The target is an (S)-ureidoglycine aminohydrolase cupin domain-containing protein from Pseudomonadota.

Target sequence: MQPIHFKLEGDAQFGEAKPLGKPVGVPIAQARLALNEEVPQADIGFWECTVGSFEREIMQAEYSYFLKGAGRFTPVGGETIEFKAGDSMYFSANTHGVWEVDEPVCKTYVIFKDSAQ

Starting minibinder sequence: LFDLTPEERAFYRRMPQRARYAALDHFLKGGDRAELRAALRAAGFDPDEFERFERAFRARHGDDAIREFFLYYQQ

The predicted pose of the binder on its target:
Amino acid sequence: MQPIHFKLEGDAQFGEAKPLGKPVGVPIAQARLALNEEVPQADIGFWECTVGSFEREIMQAEYSYFLKGAGRFTPVGGETIEFKAGDSMYFSANTHGVWEVDEPVCKTYVIFKDSAQ
Amino acid sequence: LFDLTPEERAFYRRMPQRARYAALDHFLKGGDRAELRAALRAAGFDPDEFERFERAFRARHGDDAIREFFLYYQQ
């Protein structure tokens, strides 16, 4: 099978910004996707998010690498994790937590589909 | 936040990211139904399956809950 070549070149590849999660205060973070591809095992693409804080559930396991930005993620019942450009994170399925984005984020992601179903 | 059934969770898991974003865009902007159906189809998701889910979800959780559902779970 031919490899998929993801080449992030700029702003025009991103879709419209939308709020996400359950906002915690202001400003209300906005997210955009670029270059999303669905493959049998995963969704893969790029995500940008503006400054803001929000609560959400990460329903599917995810690996992300941060190209830009900085902030924190606090899982329910767990320790706050500070992240910045150059970091990566793995989230197990059904991770609840709060994102705090301090500097606008760009990350590439792999959102895993269940291998058994 | 939501008390989702296994069926509701499975539905969300079947939606590709592009389809999830198309749905959220529709609920935020109050768009034309035909535009939503076209966007879902372009994202590789069956619009009829989406509309069946939408009806069932509204019946179980209330008319306003589907927007908050996509906001809460979407990356």

All structures and binding effects described here are computational predictions, not measurements.

The first candidate, combining p.Arg9Gly, p.Arg18Leu, p.Tyr72Arg and p.Tyr73Lys, is predicted to bind far less tightly than the starting design, which remains the parent sequence. In the parent, Arg9 in helix 1 forms a salt bridge with target Glu57, Arg18 in helix 2 hydrogen-bonds to target Asn36, and both tyrosines in helix 5 lie along target Glu55 to Glu57. The candidate cannot be placed reliably on the target, and no single substitution can be blamed.

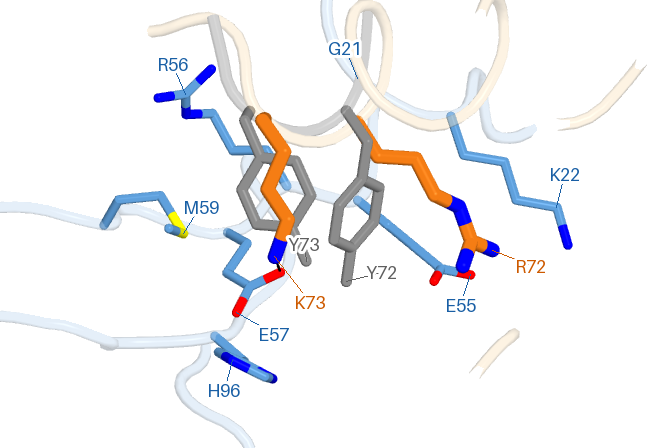
Substitutions p.Tyr72Arg and p.Tyr73Lys are shown near target Glu55, Arg56 and Glu57, with old side chains gray, new ones orange and target residues blue. Only one of the repeated predictions is pictured each time, with dashes for its possible hydrogen bonds; a bond that most other predictions lack is treated as absent in the text.

The p.Leu1Tyr and p.Tyr12Thr mutant is expected to bind less avidly than the parent sequence. The binder's terminal Leu1 only grazes target Lys22 and Glu55, whereas Tyr12 in helix 1 rests against target Met59. Threonine may cover that methionine poorly, but the candidate's position is too uncertain to tell.

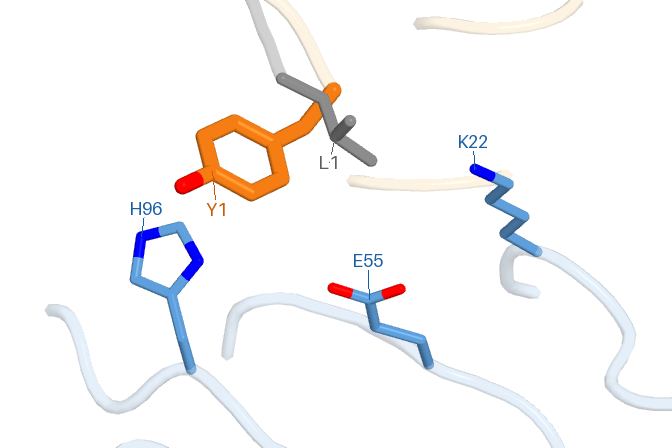
Substitution p.Leu1Tyr is shown with target Lys22, Glu55 and His96.

For p.Tyr73Leu, the predicted effect on binding is favorable. Leucine keeps the backbone hydrogen bond to target Arg56 and the packing against target Glu57 and Met59, but gives up tyrosine's hydrogen bond to Glu57. Binder Tyr72 and Gln17 gain backbone hydrogen bonds to target Glu57 and Glu38, respectively, which may outweigh that loss. This candidate becomes the parent sequence.

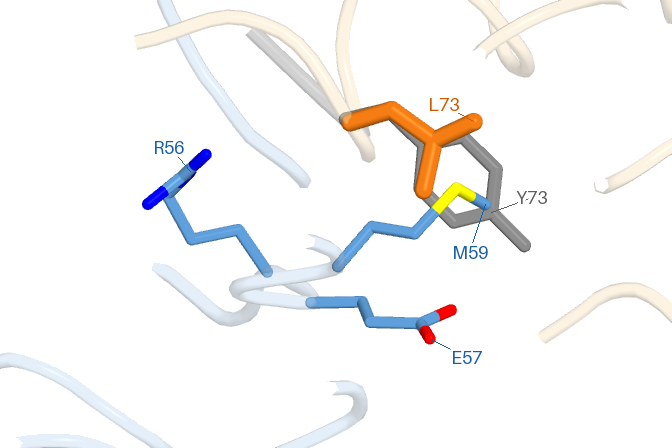
Substitution p.Tyr73Leu is shown with target Arg56, Glu57 and Met59.

With p.Gln75Thr, predicted binding weakens. The binder's C-terminal glutamine lies against target Leu33, Trp47 and Tyr109, with a backbone hydrogen bond to Trp47. The shorter threonine instead meets target Trp47 and Ile111 and hydrogen-bonds to Arg56, apparently a poor exchange in this background.

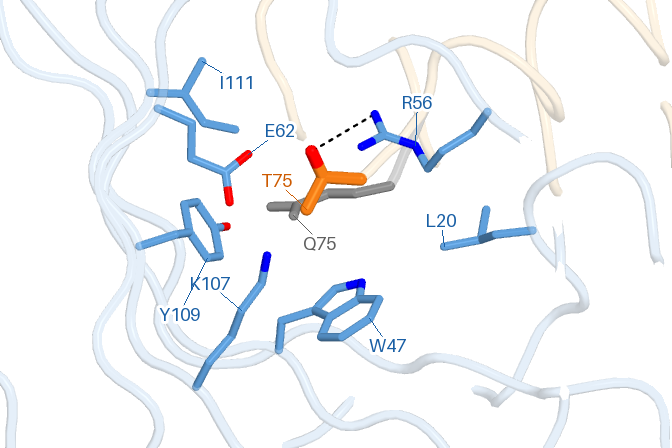
Substitution p.Gln75Thr is shown with target Trp47, Arg56, Tyr109 and Ile111.

The variant pairing p.Tyr21Trp with p.Gln75Thr is predicted to bind less tightly than the parent sequence. In helix 2, Tyr21 touches only target Leu33, while the larger tryptophan also reaches target Lys18, Ala31 and Arg32. Binder Thr75 again loses target Leu33 and Tyr109. Because threonine is predicted to be unfavorable by itself, this result says little about tryptophan.

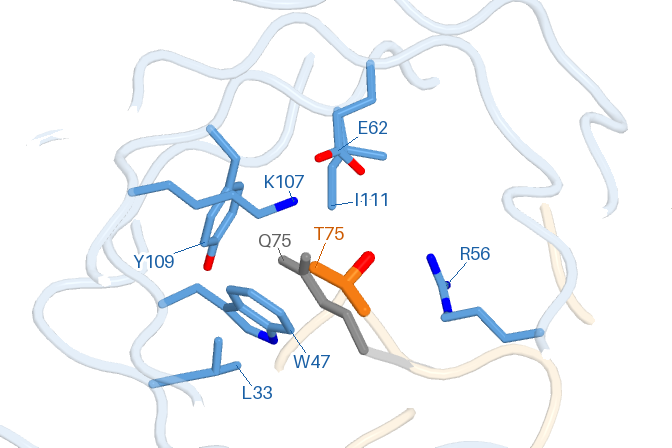
Substitution p.Gln75Thr is shown with target Leu33, Trp47, Tyr109 and Ile111.

The p.Arg13Val and p.Leu73Met mutant is expected to bind far less avidly than the parent sequence. Arg13 in helix 1 skims target Met59, Gln60 and Asp114, and valine settles against Gln60. Binder Met73 reproduces the contacts of leucine. A positive charge is removed near an acidic target residue, but the contacts do not explain so large a decline.

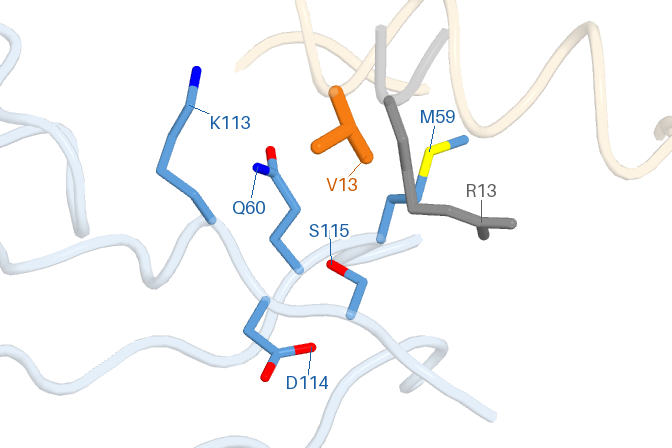
Substitution p.Arg13Val is shown with target Met59, Gln60 and Asp114.

For p.Arg9Asn with p.Tyr72Leu, the computed effect on binding is strongly unfavorable. In the parent sequence, both positions engage target Glu57, Arg9 through its charge and Tyr72 through packing and a backbone hydrogen bond. No dependable arrangement emerges for the candidate, plausibly because asparagine cannot form the salt bridge and leucine lacks the broad aromatic face.

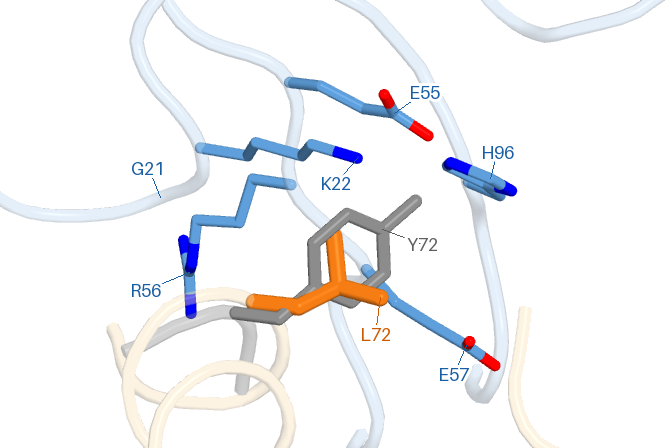
Substitution p.Tyr72Leu is shown with target Glu55, Arg56 and Glu57.

With p.Tyr72Ala and p.Gln75Tyr, modelled binding weakens sharply. Binder Ala72 scarcely reaches the target strand that tyrosine covers. Binder Tyr75 spreads over target Trp47, Arg56, Tyr109 and Ile111 and hydrogen-bonds to target Glu62 and Lys107. These added contacts may fail to offset the missing ring at position 72, although the two effects are not separated.

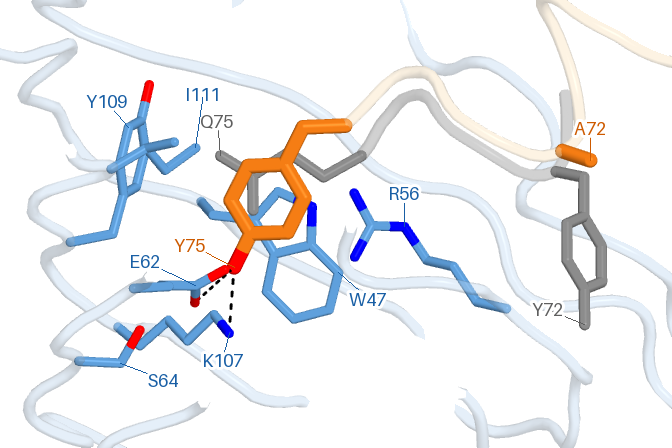
Substitutions p.Gln75Tyr and p.Tyr72Ala are shown with target Trp47, Arg56, Glu62 and Lys107.

The candidate carrying p.Arg13Met and p.Leu28Trp is predicted to bind less tightly than the parent sequence. Methionine sits more closely against target Met59 and Gln60 than arginine does, but is uncharged. In helix 2, Leu28 contacts target Lys18 and Pro19, whereas the bulkier tryptophan retains only Pro19. Either change could be responsible.

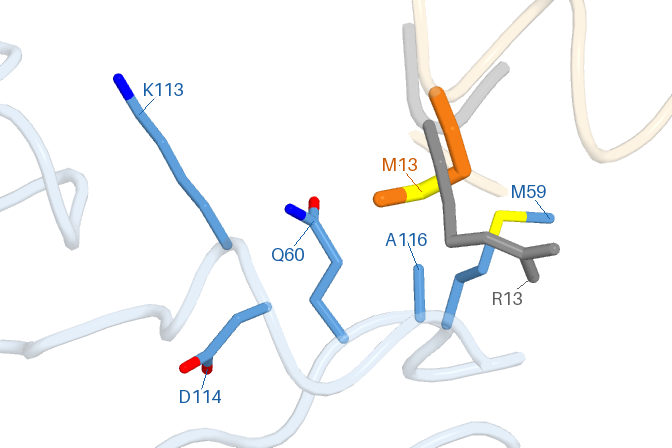
Substitution p.Arg13Met is shown with target Met59, Gln60 and Asp114.

The p.Leu71Met mutant is expected to bind about as well as the parent sequence. At this helix 5 position, both residues touch target Pro19 and share a main-chain hydrogen bond with target Gly21. The flexible methionine also reaches target Leu20, without evident benefit, and the parent sequence is kept.

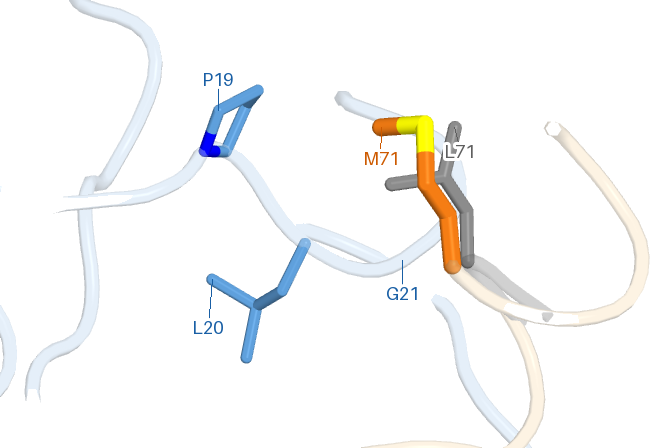
Substitution p.Leu71Met is shown with target Pro19, Leu20 and Gly21.

For p.Tyr21Trp with p.Gly30Gln, the predicted effect on binding is favorable. Binder Trp21 keeps target Leu33 and adds target Lys18, whose long aliphatic stem suits an indole ring. Nearby, binder Gln17 gains packing against target Leu33 and Tyr109. Binder loop position 30 makes no lasting target contact before or after, so tryptophan is the likelier contributor, though it is not tested alone. Both substitutions enter the parent sequence.

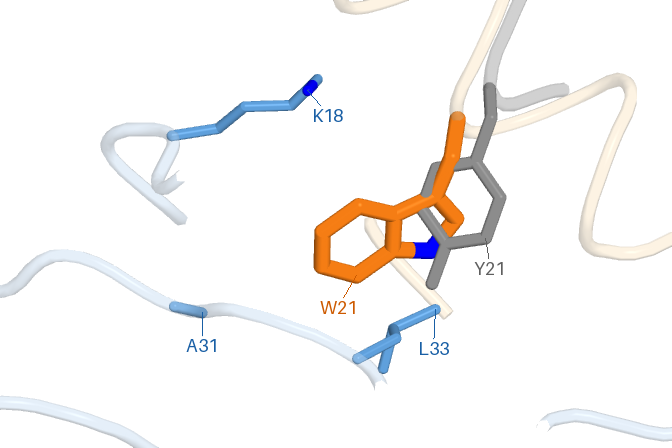
Substitution p.Tyr21Trp is shown with target Lys18, Ala31 and Leu33.

With p.Leu71Met, p.Leu73Tyr, p.Gln74Ile and p.Gln75Thr, predicted binding improves, and all four are carried forward. Binder Met71 touches target Pro19 as well as Leu20, and the restored Tyr73 recovers its hydrogen bond to target Glu57. In the binder's tail, Ile74 gives up glutamine's hydrogen bonds to the target backbone at Pro19 and Gly21 but offers target Leu20 a nonpolar partner. Binder Thr75 trades target Met59 and Gln60 for packing against target Trp47 and a hydrogen bond to Arg56, while keeping Glu62 and Ile111. Since Tyr73 and Thr75 each fare worse than an alternative in an earlier background, their value probably depends on their neighbors, or the other substitutions compensate for them.

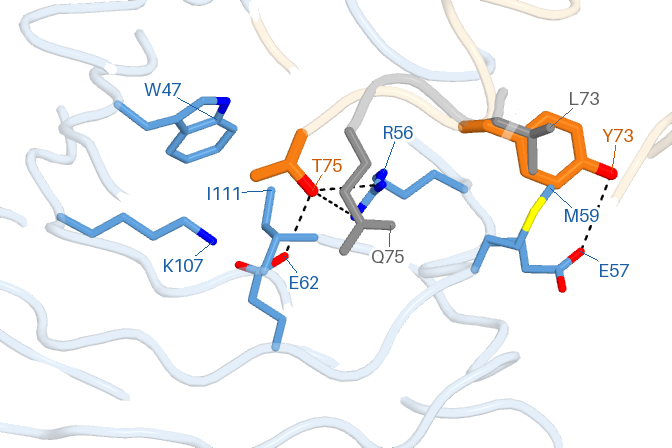
Substitutions p.Gln75Thr and p.Leu73Tyr are shown with target Trp47, Arg56, Glu57 and Glu62.

The variant combining p.Arg20Glu and p.Tyr72Phe is predicted to bind far less tightly than the parent sequence. Arg20 in helix 2 hydrogen-bonds to target Gln60, whereas glutamate reverses the charge and finds no stable partner. Binder Phe72 preserves the ring packing and backbone hydrogen bond but lacks the hydroxyl that engages target Glu55. One or both polar losses may account for the decline.

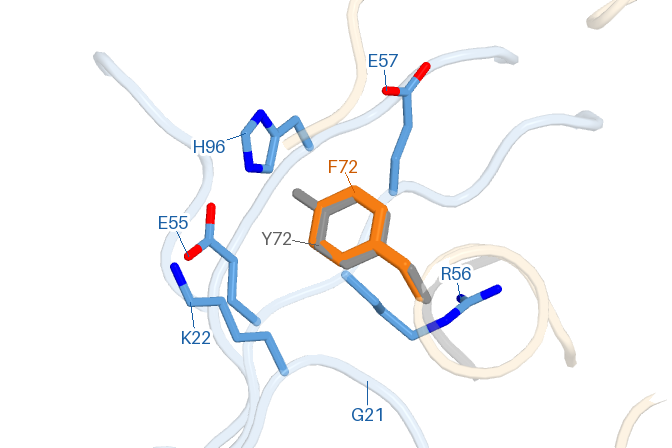
Substitution p.Tyr72Phe is shown with target Lys22, Glu55, Glu57 and His96.

The p.Arg20Lys mutant is expected to bind much as the parent sequence does, and is not adopted. Lysine maintains the hydrogen bond to target Gln60, suggesting that either long, positively charged donor can serve here.

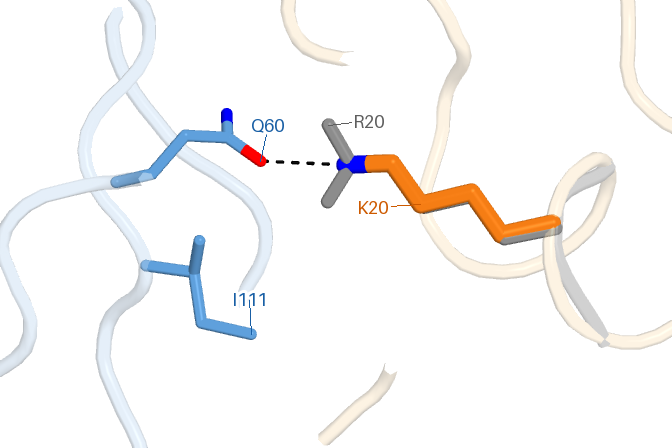
Substitution p.Arg20Lys is shown with target Gln60 and Ile111.

For p.Gln17Arg with p.Trp21Arg, the expected effect on binding is strongly unfavorable. In helix 2, Arg17 stays against target Asp43 and Tyr109 but exchanges glutamine's hydrogen bonds to them for bonds to target Asn36 and Glu38. Binder Arg21 retains target Leu33 and loses Lys18, Ala31 and Arg32. A cation probably suits that partly basic patch less well than an aromatic ring.

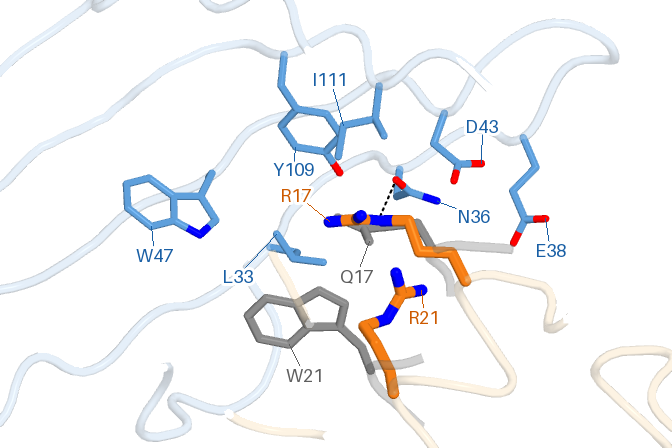
Substitutions p.Gln17Arg and p.Trp21Arg are shown with target Leu33, Asn36, Asp43 and Tyr109.

With p.Leu4Met, p.Arg9Glu, p.Leu28Tyr and p.Ile74Gln, computed binding weakens greatly. Binder Met4 makes closer contact with target Met59, and binder Tyr28 and Gln74 keep their predecessors' partners. Binder Glu9 still touches Met59 but loses the salt bridge to target Glu57, which it may now repel. This charge reversal is the most plausible cause, although it is not isolated.

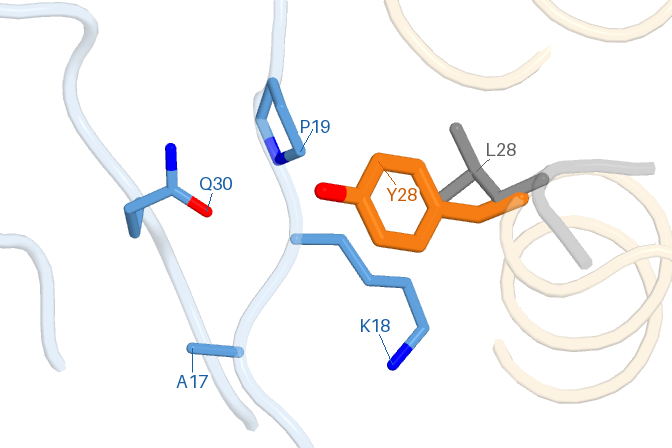
Substitution p.Leu28Tyr is shown with target Lys18 and Pro19.

The candidate carrying p.Arg9Trp and p.Met71Ser is predicted to bind far less tightly than the parent sequence. Its placement is uncertain, so new contacts cannot be assigned. Tryptophan cannot replace arginine's ion pair with target Glu57, and the small, polar serine is unlikely to cover target Pro19 and Leu20 as methionine does.

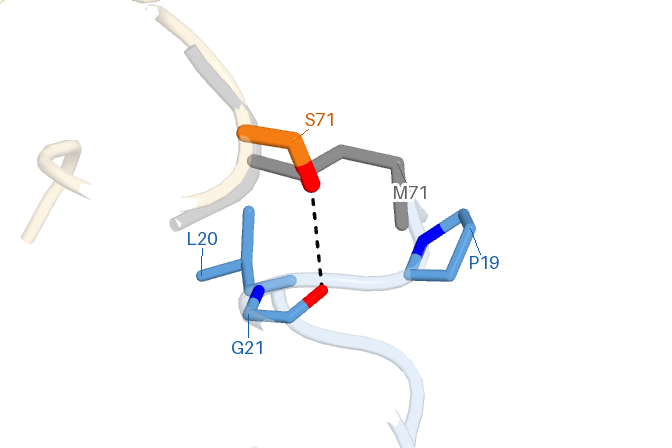
Substitution p.Met71Ser is shown with target Pro19, Leu20 and Gly21.

The p.Leu4Phe mutant is expected to bind far less avidly than the parent sequence. Leu4, in the binder's N-terminal loop, only brushes target Met59, and phenylalanine makes no persistent target contact. Binder Tyr73 also loses its hydrogen bond to target Glu57. The ring might disturb the binder's own packing, but the contacts leave the size of the effect unexplained.

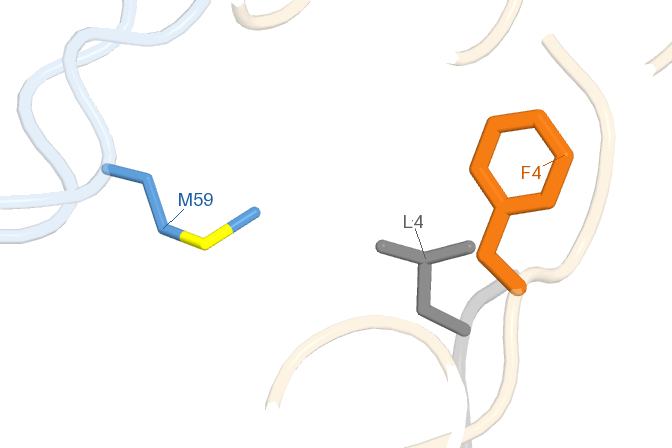
Substitution p.Leu4Phe is shown with target Met59.

The best design overall carries p.Tyr21Trp, p.Gly30Gln, p.Leu71Met, p.Gln74Ile and p.Gln75Thr, with position 73 returned to tyrosine. Its interface is modelled with confidence, and its predicted binding is far better than that of the starting design.

Final sequence: LFDLTPEERAFYRRMPQRARWAALDHFLKQGDRAELRAALRAAGFDPDEFERFERAFRARHGDDAIREFFMYYIT

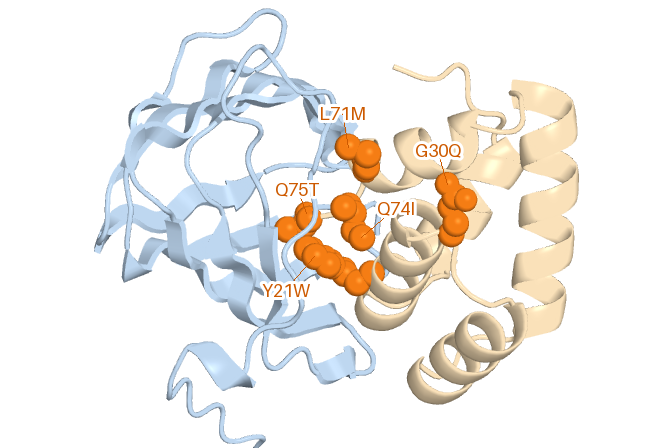
The final complex is shown with the target pale blue, the binder pale orange and side chains that differ from the start as orange spheres.

The predictions favor a binder that holds the target segment from Glu55 to Gln60 with both polar and nonpolar groups. On the binder, this means arginine at position 9 for target Glu57, tyrosine at 12 for Met59, arginine or lysine at 20 for Gln60, tyrosine at 72 along the strand, and leucine or tyrosine at 73, depending on context. In helix 2, they favor glutamine at 17 against target Asp43 and Tyr109, tryptophan at 21 across target Lys18 and Leu33, and leucine at 28 beside target Pro19. Nonpolar binder residues at 71 and 74 suit the target loop around Leu20, while threonine at 75, bonded to target Arg56 and Glu62, is favored only together with neighboring changes.

The predictions disfavor phenylalanine at binder position 4. On the evidence of combined substitutions only, they also disfavor replacing binder Arg9, Arg13 or Tyr72, placing glutamate at 9 or 20, and introducing arginines at 17 and 21.